A helical surface poses an awkward chemical problem for a binder. Most of its backbone hydrogen bonding is already satisfied, so a partner has to work largely with side chains, covering greasy ones without cutting polar ones off from water. The site considered here, on a DUF2513 domain-containing protein from Bacillaceae, mixed leucine, isoleucine and alanine with serine, threonine, tyrosine, glutamine and lysine.

The target sequence was: MKLNQDCVRDLLLELEEKLTINDYFLLPHFNNLDTVSKHGFDDTFYSFKKLVEANYLNGSCKYGSNELINLSIDSISWDGHQFLDTIRDNVIWSKTKTAASSLSSVSISIMSALATSYLKQQFGL

The binder, a 119-residue nanobody, began as: QVQLVESGGGLVQAGGSLRLSCAASGYTSSLLEMGWYRQAPGKERELVAGIILLVDTPYYADSVKGRFTISRDNAKNTVYLQMNSLKPEDTAVYYCAAISFDRPENPYWGQGTQVTVSS

Modelled complex:
């Protein structure tokens, strides 16, 4: 299954808006995300799993009898906030996606490196 | 524009090593990343390894992880591919590629260098 890069960004933006310090998302909250309505459950769930693997989200899921029975999202991690801040700007994000489309394989960490490179180039660093 | 020149290809026995070089010339300050692709006869061109230049971040295809290492020499605008533990399935034409900040959709390509791994 290919990673939907816009879904990754949309998910992070929505979680930043809706997560609070004392709350976390469970599976019903996840199913009601605007990101799920826009991109579908499969793309949003895949994006969630990849963000957890990258240590950008603190969360987990659990299966019983070969179906998803539980999901929790606790917080965006420190590294997840830094990644989100890198890709928040629409111009940087558009350039990052274009550069990534020239690659045959794109992970979230490669997207982060590309976005960071555009920020450094913009600021002359 | 940017020109890319590969070197270091050749014939090697299985288990052996080769080091490929790609020298970039022209407007190299505009480069975002450089990397290596390969194409075996009858197959599509595939990624081998790359490096994102400003943040010095390498990446690899799964088939070469642990065997191949990409590195660079900033002073010479040169990228290297160290290929160890070579297998017959690594036989291909190896192409250097570069992506620029201003036209990331249109990569620059080298002419290619042949790597042949005999059993």
């Amino acid at each position: 299954m290919k990673l939907n890069q816009d879904c990754v960004r949309d998910l992070l933006l929505e979680l930043e808006e809706k997560l609070t310090i004392n709350d976390y998302f469970l599976l019903p909250h996840f199913n009601n995300l605007d990101t799920v309505s826009k991109h579908g459950f499969d793309d949003t769930f895949y994006s969630f799993k990849k963000l957890v693997e990258a240590n950008y989200l603190n969360g987990s899921c659990k299966y019983g009898s070969n179906e998803l029975i539980n999901l929790s999202i606790d917080s965006i991690s420190w590294d997840g906030h830094q990644f989100l801040d890198t890709i928040r700007d629409n111009v940087i994000w558009s350039k990052t996606k274009t550069a990534a489309s020239s690659l045959s394989s794109v992970s979230i960490s490669i997207m982060s490196a590309l976005a960071t490179s555009y920020l450094k180039q913009q600021f002359g660093l | 524009q940017v020109q890319l020149v590969e070197s270091g290809g050749g014939l090697v026995q299985a288990g052996g090593s080769l080091r490929l070089s790609c020298a970039a010339s022209g407007y190299t300050s505009s480069l975002l990343e450089m990397g290596w692709y390969r194409q075996a006869p009858g197959k599509e061109r595939e990624l081998v390894a790359g490096i994102i230049l400003l943040v010095d971040t390498p990446y690899y295809a799964d088939s070469v992880k642990g065997r191949f290492t990409i590195s660079r020499d900033n002073a010479k605008n040169t990228v290297y591919l160290q290929m160890n533990s070579l297998k017959p399935e690594d036989t291909a034409v190896y192409y250097c590629a570069a992506i620029s900040f201003d036209r990331p959709e249109n990569p620059y390509w080298g002419q290619g260098t042949q790597v042949t791994v005999s059993s």

All structures and binding outcomes below were computed predictions, and none was measured at the bench. Residues are numbered sequentially along each chain, without an antibody numbering scheme. Each mutant carried one swap in the binder and was compared with the parent sequence, meaning the best design up to that point.

Glu105Pro changed a CDR3 glutamate that only grazed the target's Thr98 and Ser102. The mutant was a much poorer predicted binder, and no reliable complex emerged. So little contact could hardly explain this. Proline restricts the backbone and lacks an amide hydrogen, so it may have distorted the loop.

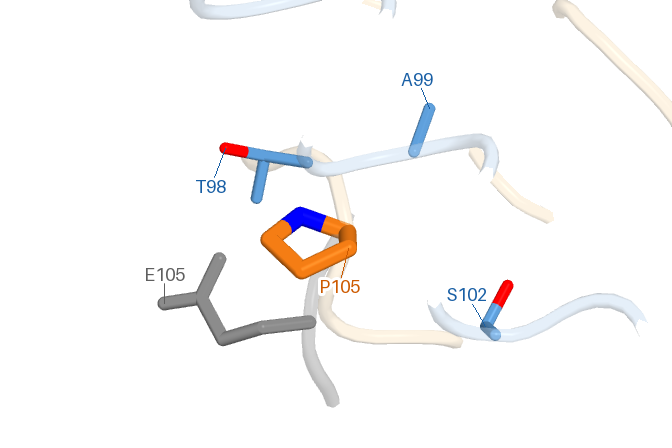
Glu105Pro near target Thr98, Ala99 and Ser102, with the old side chain gray, the new one orange and target residues blue. Here and below, any dashes link polar atoms that lie close in one sampled model; the description keeps to bonds found in a majority of the models.

Tyr59Phe removed the hydroxyl from a CDR2 ring lying against target Leu103 and Ile110. Predicted binding was essentially unchanged, and the parent sequence stayed. Phenylalanine covered the same residues, suggesting that the hydroxyl contributed little.

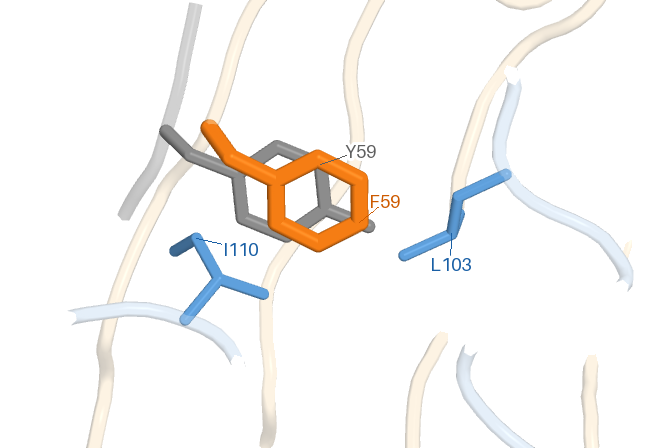
Tyr59Phe beside target Leu103 and Ile110.

Ile52Leu moved a branch in the CDR2 side chain nestled among target Ile110, Ala113 and Leu114. This gave a far poorer predicted binder with no dependable placement. The two residues are isomers, so the patch probably demanded a particular shape as well as hydrophobicity.

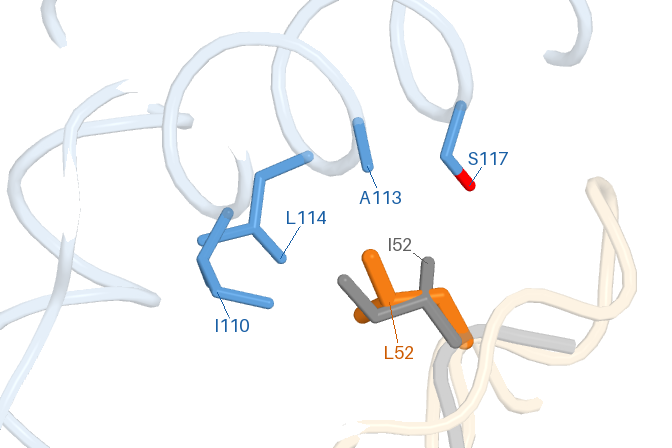
Ile52Leu with target Ile110, Ala113, Leu114 and Ser117.

Pro104Leu replaced a CDR3 proline that rested on target Thr98 and Ala99 and made a backbone hydrogen bond to Ser102. The result was a poorer predicted binder. Leucine met target Lys95, Thr98 and Tyr118, but the Ser102 bond vanished, as did one from the backbone of binder Phe101 to target Tyr118. Proline's rigidity may have held the loop in position for both.

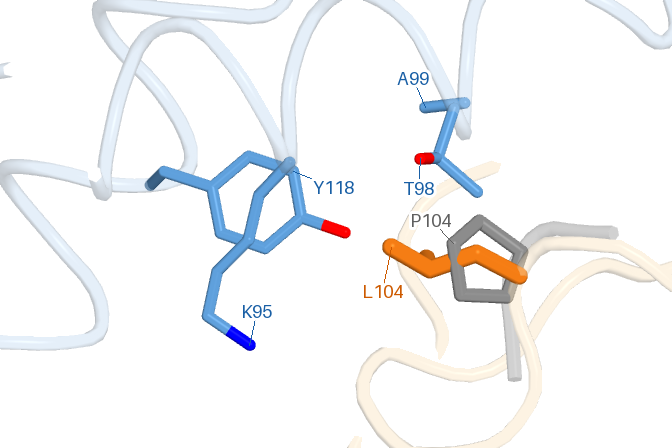
Pro104Leu with target Lys95, Thr98, Ala99 and Tyr118.

Val55Ala trimmed a CDR2 residue touching target Ala113, Thr116 and Lys120. It made the nanobody a poorer predicted binder. Alanine reached only Ala113, so valine's methyl groups had probably supplied useful cover for the nonpolar portions of the threonine and lysine.

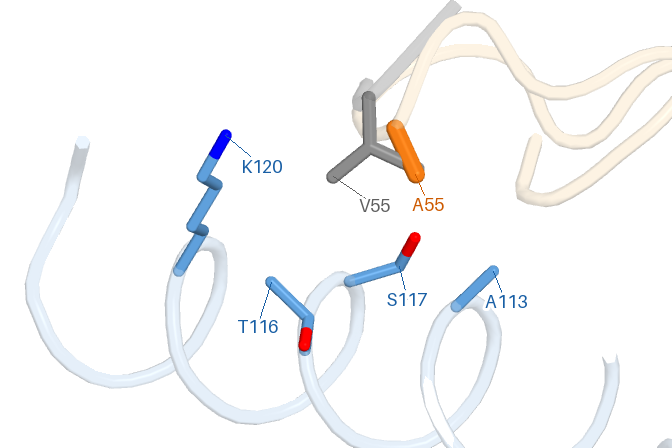
Val55Ala with target Ala113, Thr116, Ser117 and Lys120.

Phe101Val altered the CDR3 residue that lay against target Ser117, Tyr118 and Gln121 while its backbone hydrogen-bonded to Tyr118. A much poorer predicted binder resulted, without a trustworthy bound structure. Valine presumably lacked the reach and flat face of the ring.

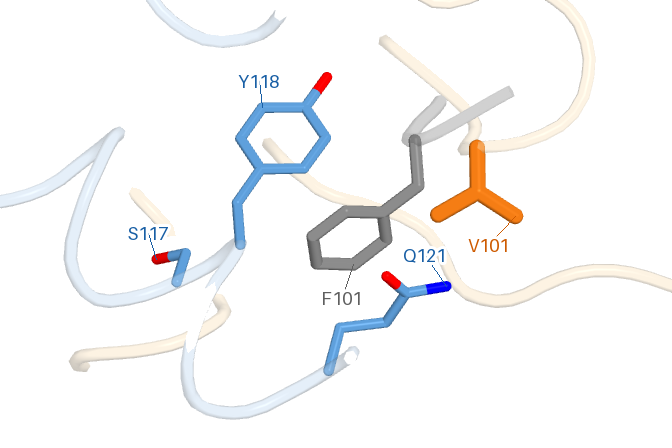
Phe101Val overlaid on the parent pose, with target Ser117, Tyr118 and Gln121.

Tyr59Glu put a carboxylate where the ring had covered target Leu103 and Ile110. This mutant was a far poorer predicted binder and could not be placed with confidence. Charge is costly to strip of water, and these hydrocarbon side chains likely offered nothing in return.

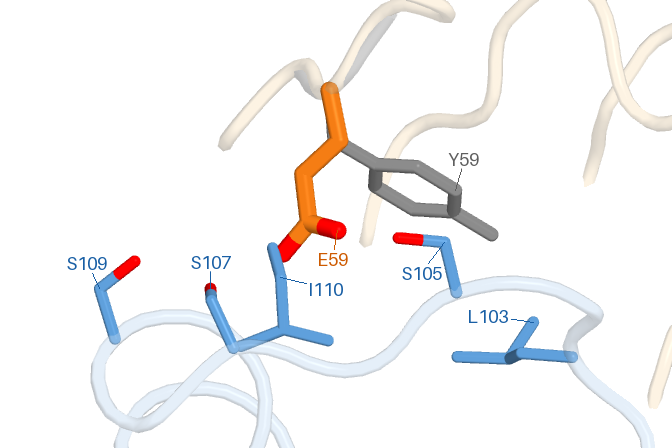
Tyr59Glu overlaid on the parent pose, with target Leu103, Ser105, Ser107, Ser109 and Ile110.

Phe101Asp introduced a short acid in place of the ring contacting target Ser117, Tyr118 and Gln121. It proved a much poorer predicted binder, with no convincing complex. Polar neighbours were apparently no invitation for aspartate. Because neutral valine had also fared badly, loss of the ring could explain this without invoking charge.

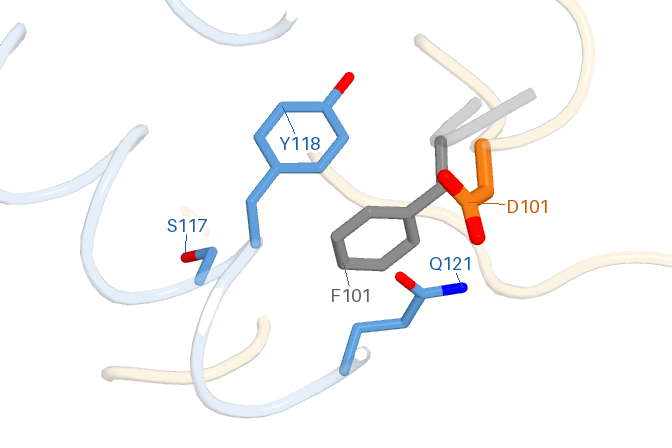
Phe101Asp overlaid on the parent pose, with target Ser117, Tyr118 and Gln121.

Pro107His exchanged a CDR3 proline that just brushed target Ser102. The mutant was a better predicted binder and became the parent sequence. Histidine also made only glancing contact with Ser102, so the contacts did not explain the gain. A less constrained loop was one possibility.

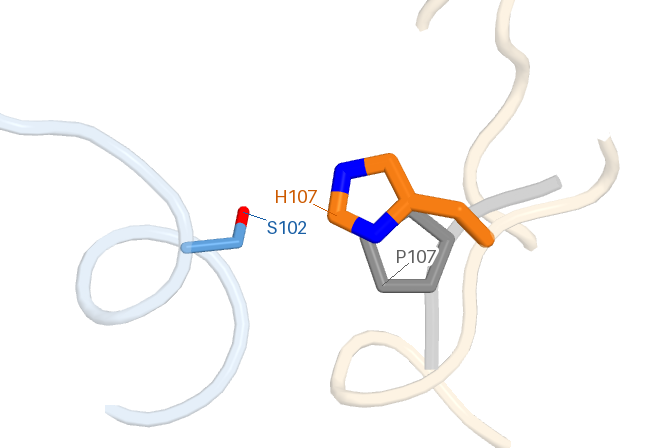
Pro107His near target Ser102.

Ile99Leu reshaped a CDR3 side chain that, in this new parent, only skimmed target Ser102. It yielded a better predicted binder and was carried forward alongside His107. Leucine settled against both Ser102 and Leu103, and binder Glu33 now met Leu103 too. Branching farther from the backbone probably let it fill this space better. The same chemical swap had been damaging at position 52, a reminder that isomers are not interchangeable.

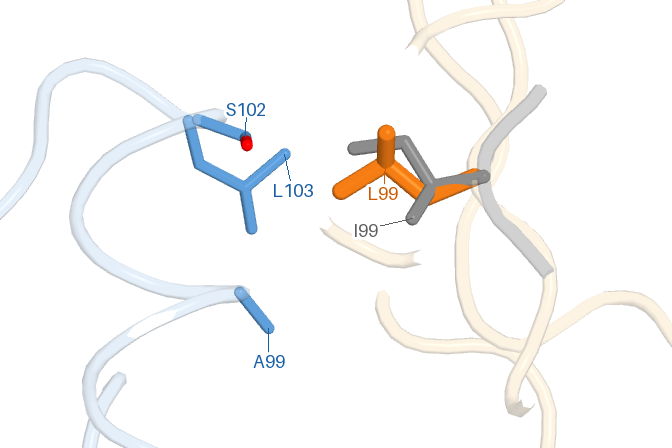
Ile99Leu with target Ala99, Ser102 and Leu103.

Leu54His placed a polar ring at a CDR2 position that leaned on target Ser117. The mutant was a poorer predicted binder. Yet histidine touched Ser117, Lys120 and Gln121, hydrogen-bonding to Gln121 and, through backbone, to Lys120. Binder Ser29 and Leu53 gained backbone hydrogen bonds to target Gln121 and Ser117, respectively, and binder Leu32 reached Ser117. Meanwhile binder Phe101 lost its Ser117 contact and its bond to Tyr118. That disturbance may have outweighed the new bonds, which must compete with water.

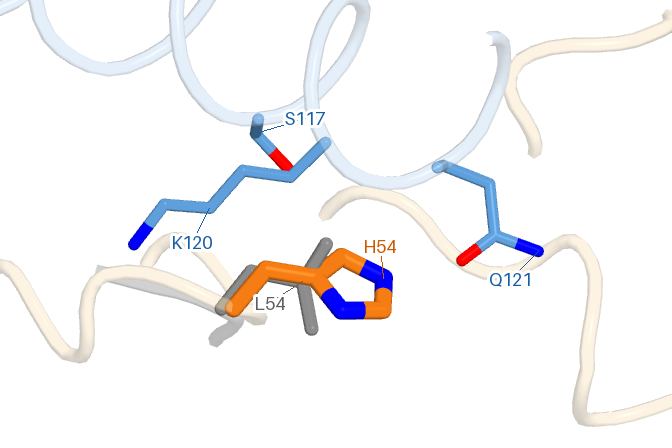
Leu54His with target Ser117, Lys120 and Gln121.

Ile52Tyr enlarged the side chain now seated on target Ala113 and Leu114. The outcome was a far poorer predicted binder with no credible docking arrangement. Taken with the leucine mutant, this suggested a snug space that tolerated neither extra bulk nor different branching.

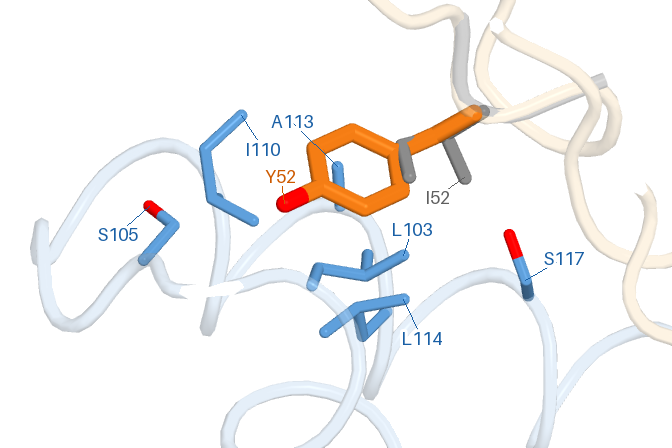
Ile52Tyr overlaid on the parent pose, with target Leu103, Ser105, Ile110, Ala113, Leu114 and Ser117.

Ser100Asp added charge at a CDR3 position in faint contact with target Tyr118. It was neither a better nor a poorer predicted binder and was not kept. Aspartate remained peripheral, though binder Leu54 picked up a contact with target Lys120. The acid could probably stay in water.

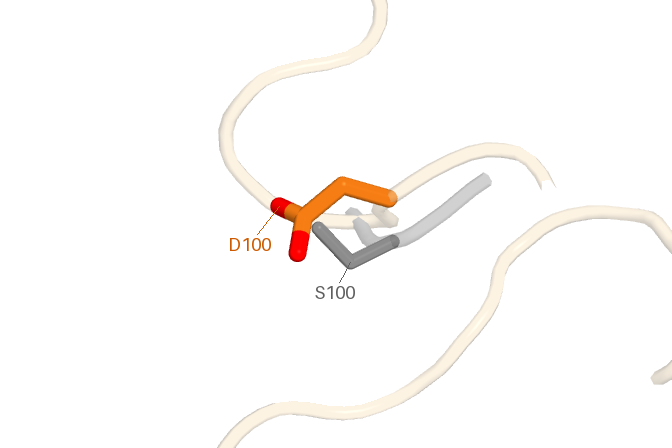
Ser100Asp, with no target residue near enough to be drawn.

Tyr59Asn substituted a small, neutral amide for the ring over target Leu103 and Ile110. This was a much poorer predicted binder, and its placement was unreliable. Charge alone was therefore unlikely to explain the glutamate result. Both swaps removed a broad nonpolar surface that phenylalanine had preserved.

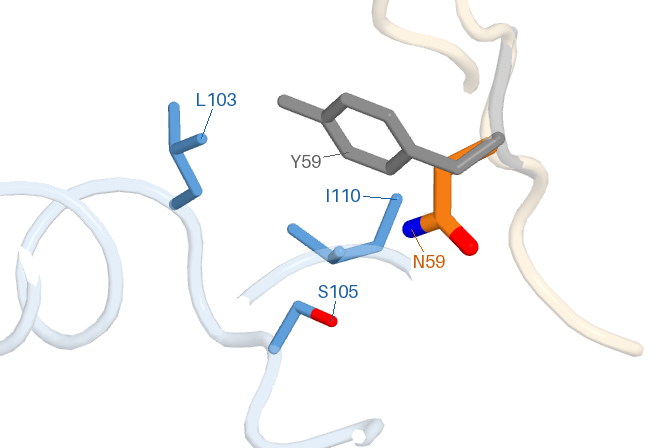
Tyr59Asn overlaid on the parent pose, with target Leu103, Ser105 and Ile110.

Leu32Val shortened a CDR1 side chain spanning target Leu114 and Tyr118. The nanobody became a poorer predicted binder. Valine kept Tyr118 but lost Leu114, apparently being too short to bridge them.

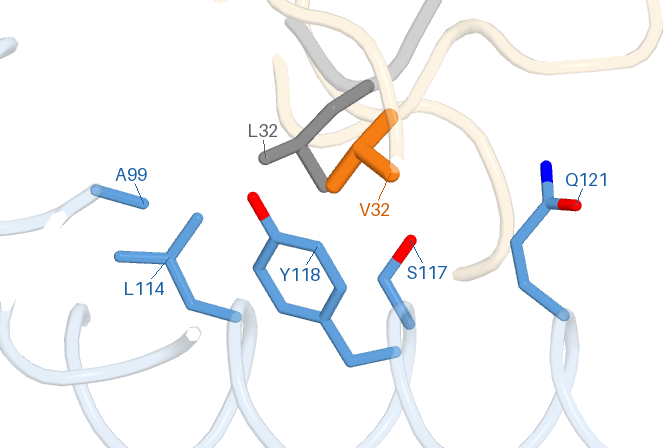
Leu32Val with target Ala99, Leu114, Ser117, Tyr118 and Gln121.

Thr57Val exchanged a hydroxyl for a methyl on a CDR2 residue touching target Ala113. The two were comparable predicted binders, so threonine stayed. Valine, similar in shape, made the same contact, and polarity seemed to matter little here.

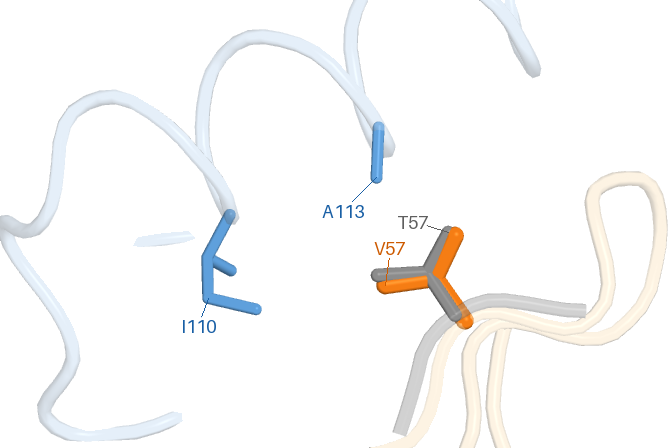
Thr57Val with target Ile110 and Ala113.

Phe101Leu set a sizeable aliphatic group in place of the ring against target Ser117, Tyr118 and Gln121. It was a far poorer predicted binder. Leucine retained the backbone hydrogen bond to Tyr118 and contact with Tyr118 and Gln121, but lost Ser117. Hydrophobicity and that bond were apparently insufficient without the broad aromatic face.

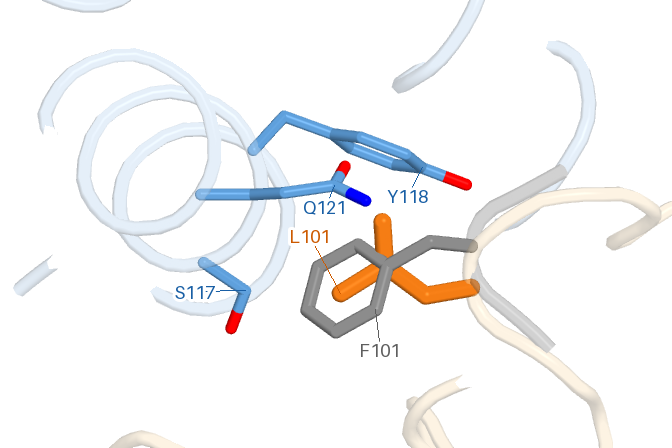
Phe101Leu with target Ser117, Tyr118 and Gln121.

Phe101Tyr added a hydroxyl to the same ring, which covered target Ser117, Tyr118 and Gln121. The mutant was about as good a predicted binder as the parent sequence, which was retained. Tyrosine preserved those contacts and the backbone bond, while contact with target Lys120 passed from binder Val55 to Leu54. The ring seemed to be what mattered.

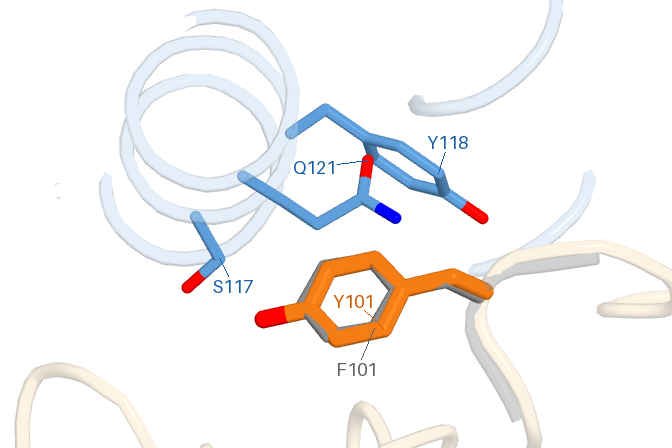
Phe101Tyr with target Ser117, Tyr118 and Gln121.

The best design overall was Ile99Leu/Pro107His, a much better predicted binder than the starting nanobody, although its modelled interface was only moderately confident. In that model, His107 rested against target Ser102.

Its sequence was: QVQLVESGGGLVQAGGSLRLSCAASGYTSSLLEMGWYRQAPGKERELVAGIILLVDTPYYADSVKGRFTISRDNAKNTVYLQMNSLKPEDTAVYYCAALSFDRPENHYWGQGTQVTVSS

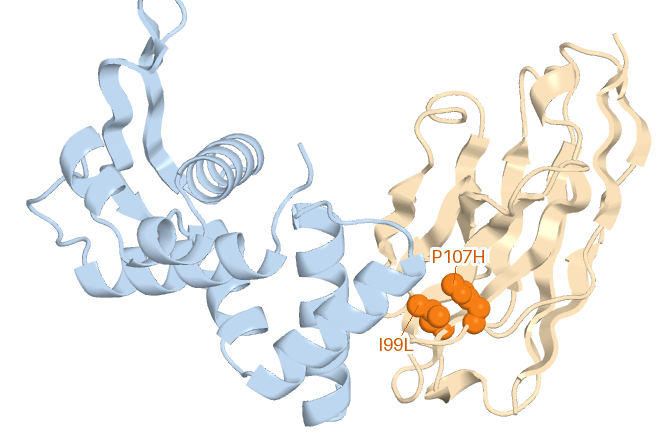
The final complex, with the target pale blue, the binder pale orange and the changed side chains as orange spheres.

For this target, the predictions favored closely fitted, mostly nonpolar side chains. They called for an aromatic ring, tyrosine or phenylalanine, at binder position 59 over target Leu103 and Ile110, and another at 101 against target Ser117, Tyr118 and Gln121. Around these, they preferred binder Ile52 on target Ala113 and Leu114, Leu32 across target Leu114 and Tyr118, Val55 reaching target Thr116 and Lys120, and Leu54 on target Ser117.

Near target Ser102, they favored binder Leu99, His107 and Pro104, whose backbone hydrogen bond to that serine persisted in the final model, as did one from framework Tyr37 to the serine's backbone. Binder positions 57 and 100 tolerated the swaps tried. The predictions argued against removing either aromatic ring, reshaping Ile52, shortening Leu32 or Val55, putting proline at 105, and adding polar contacts that disturbed Phe101.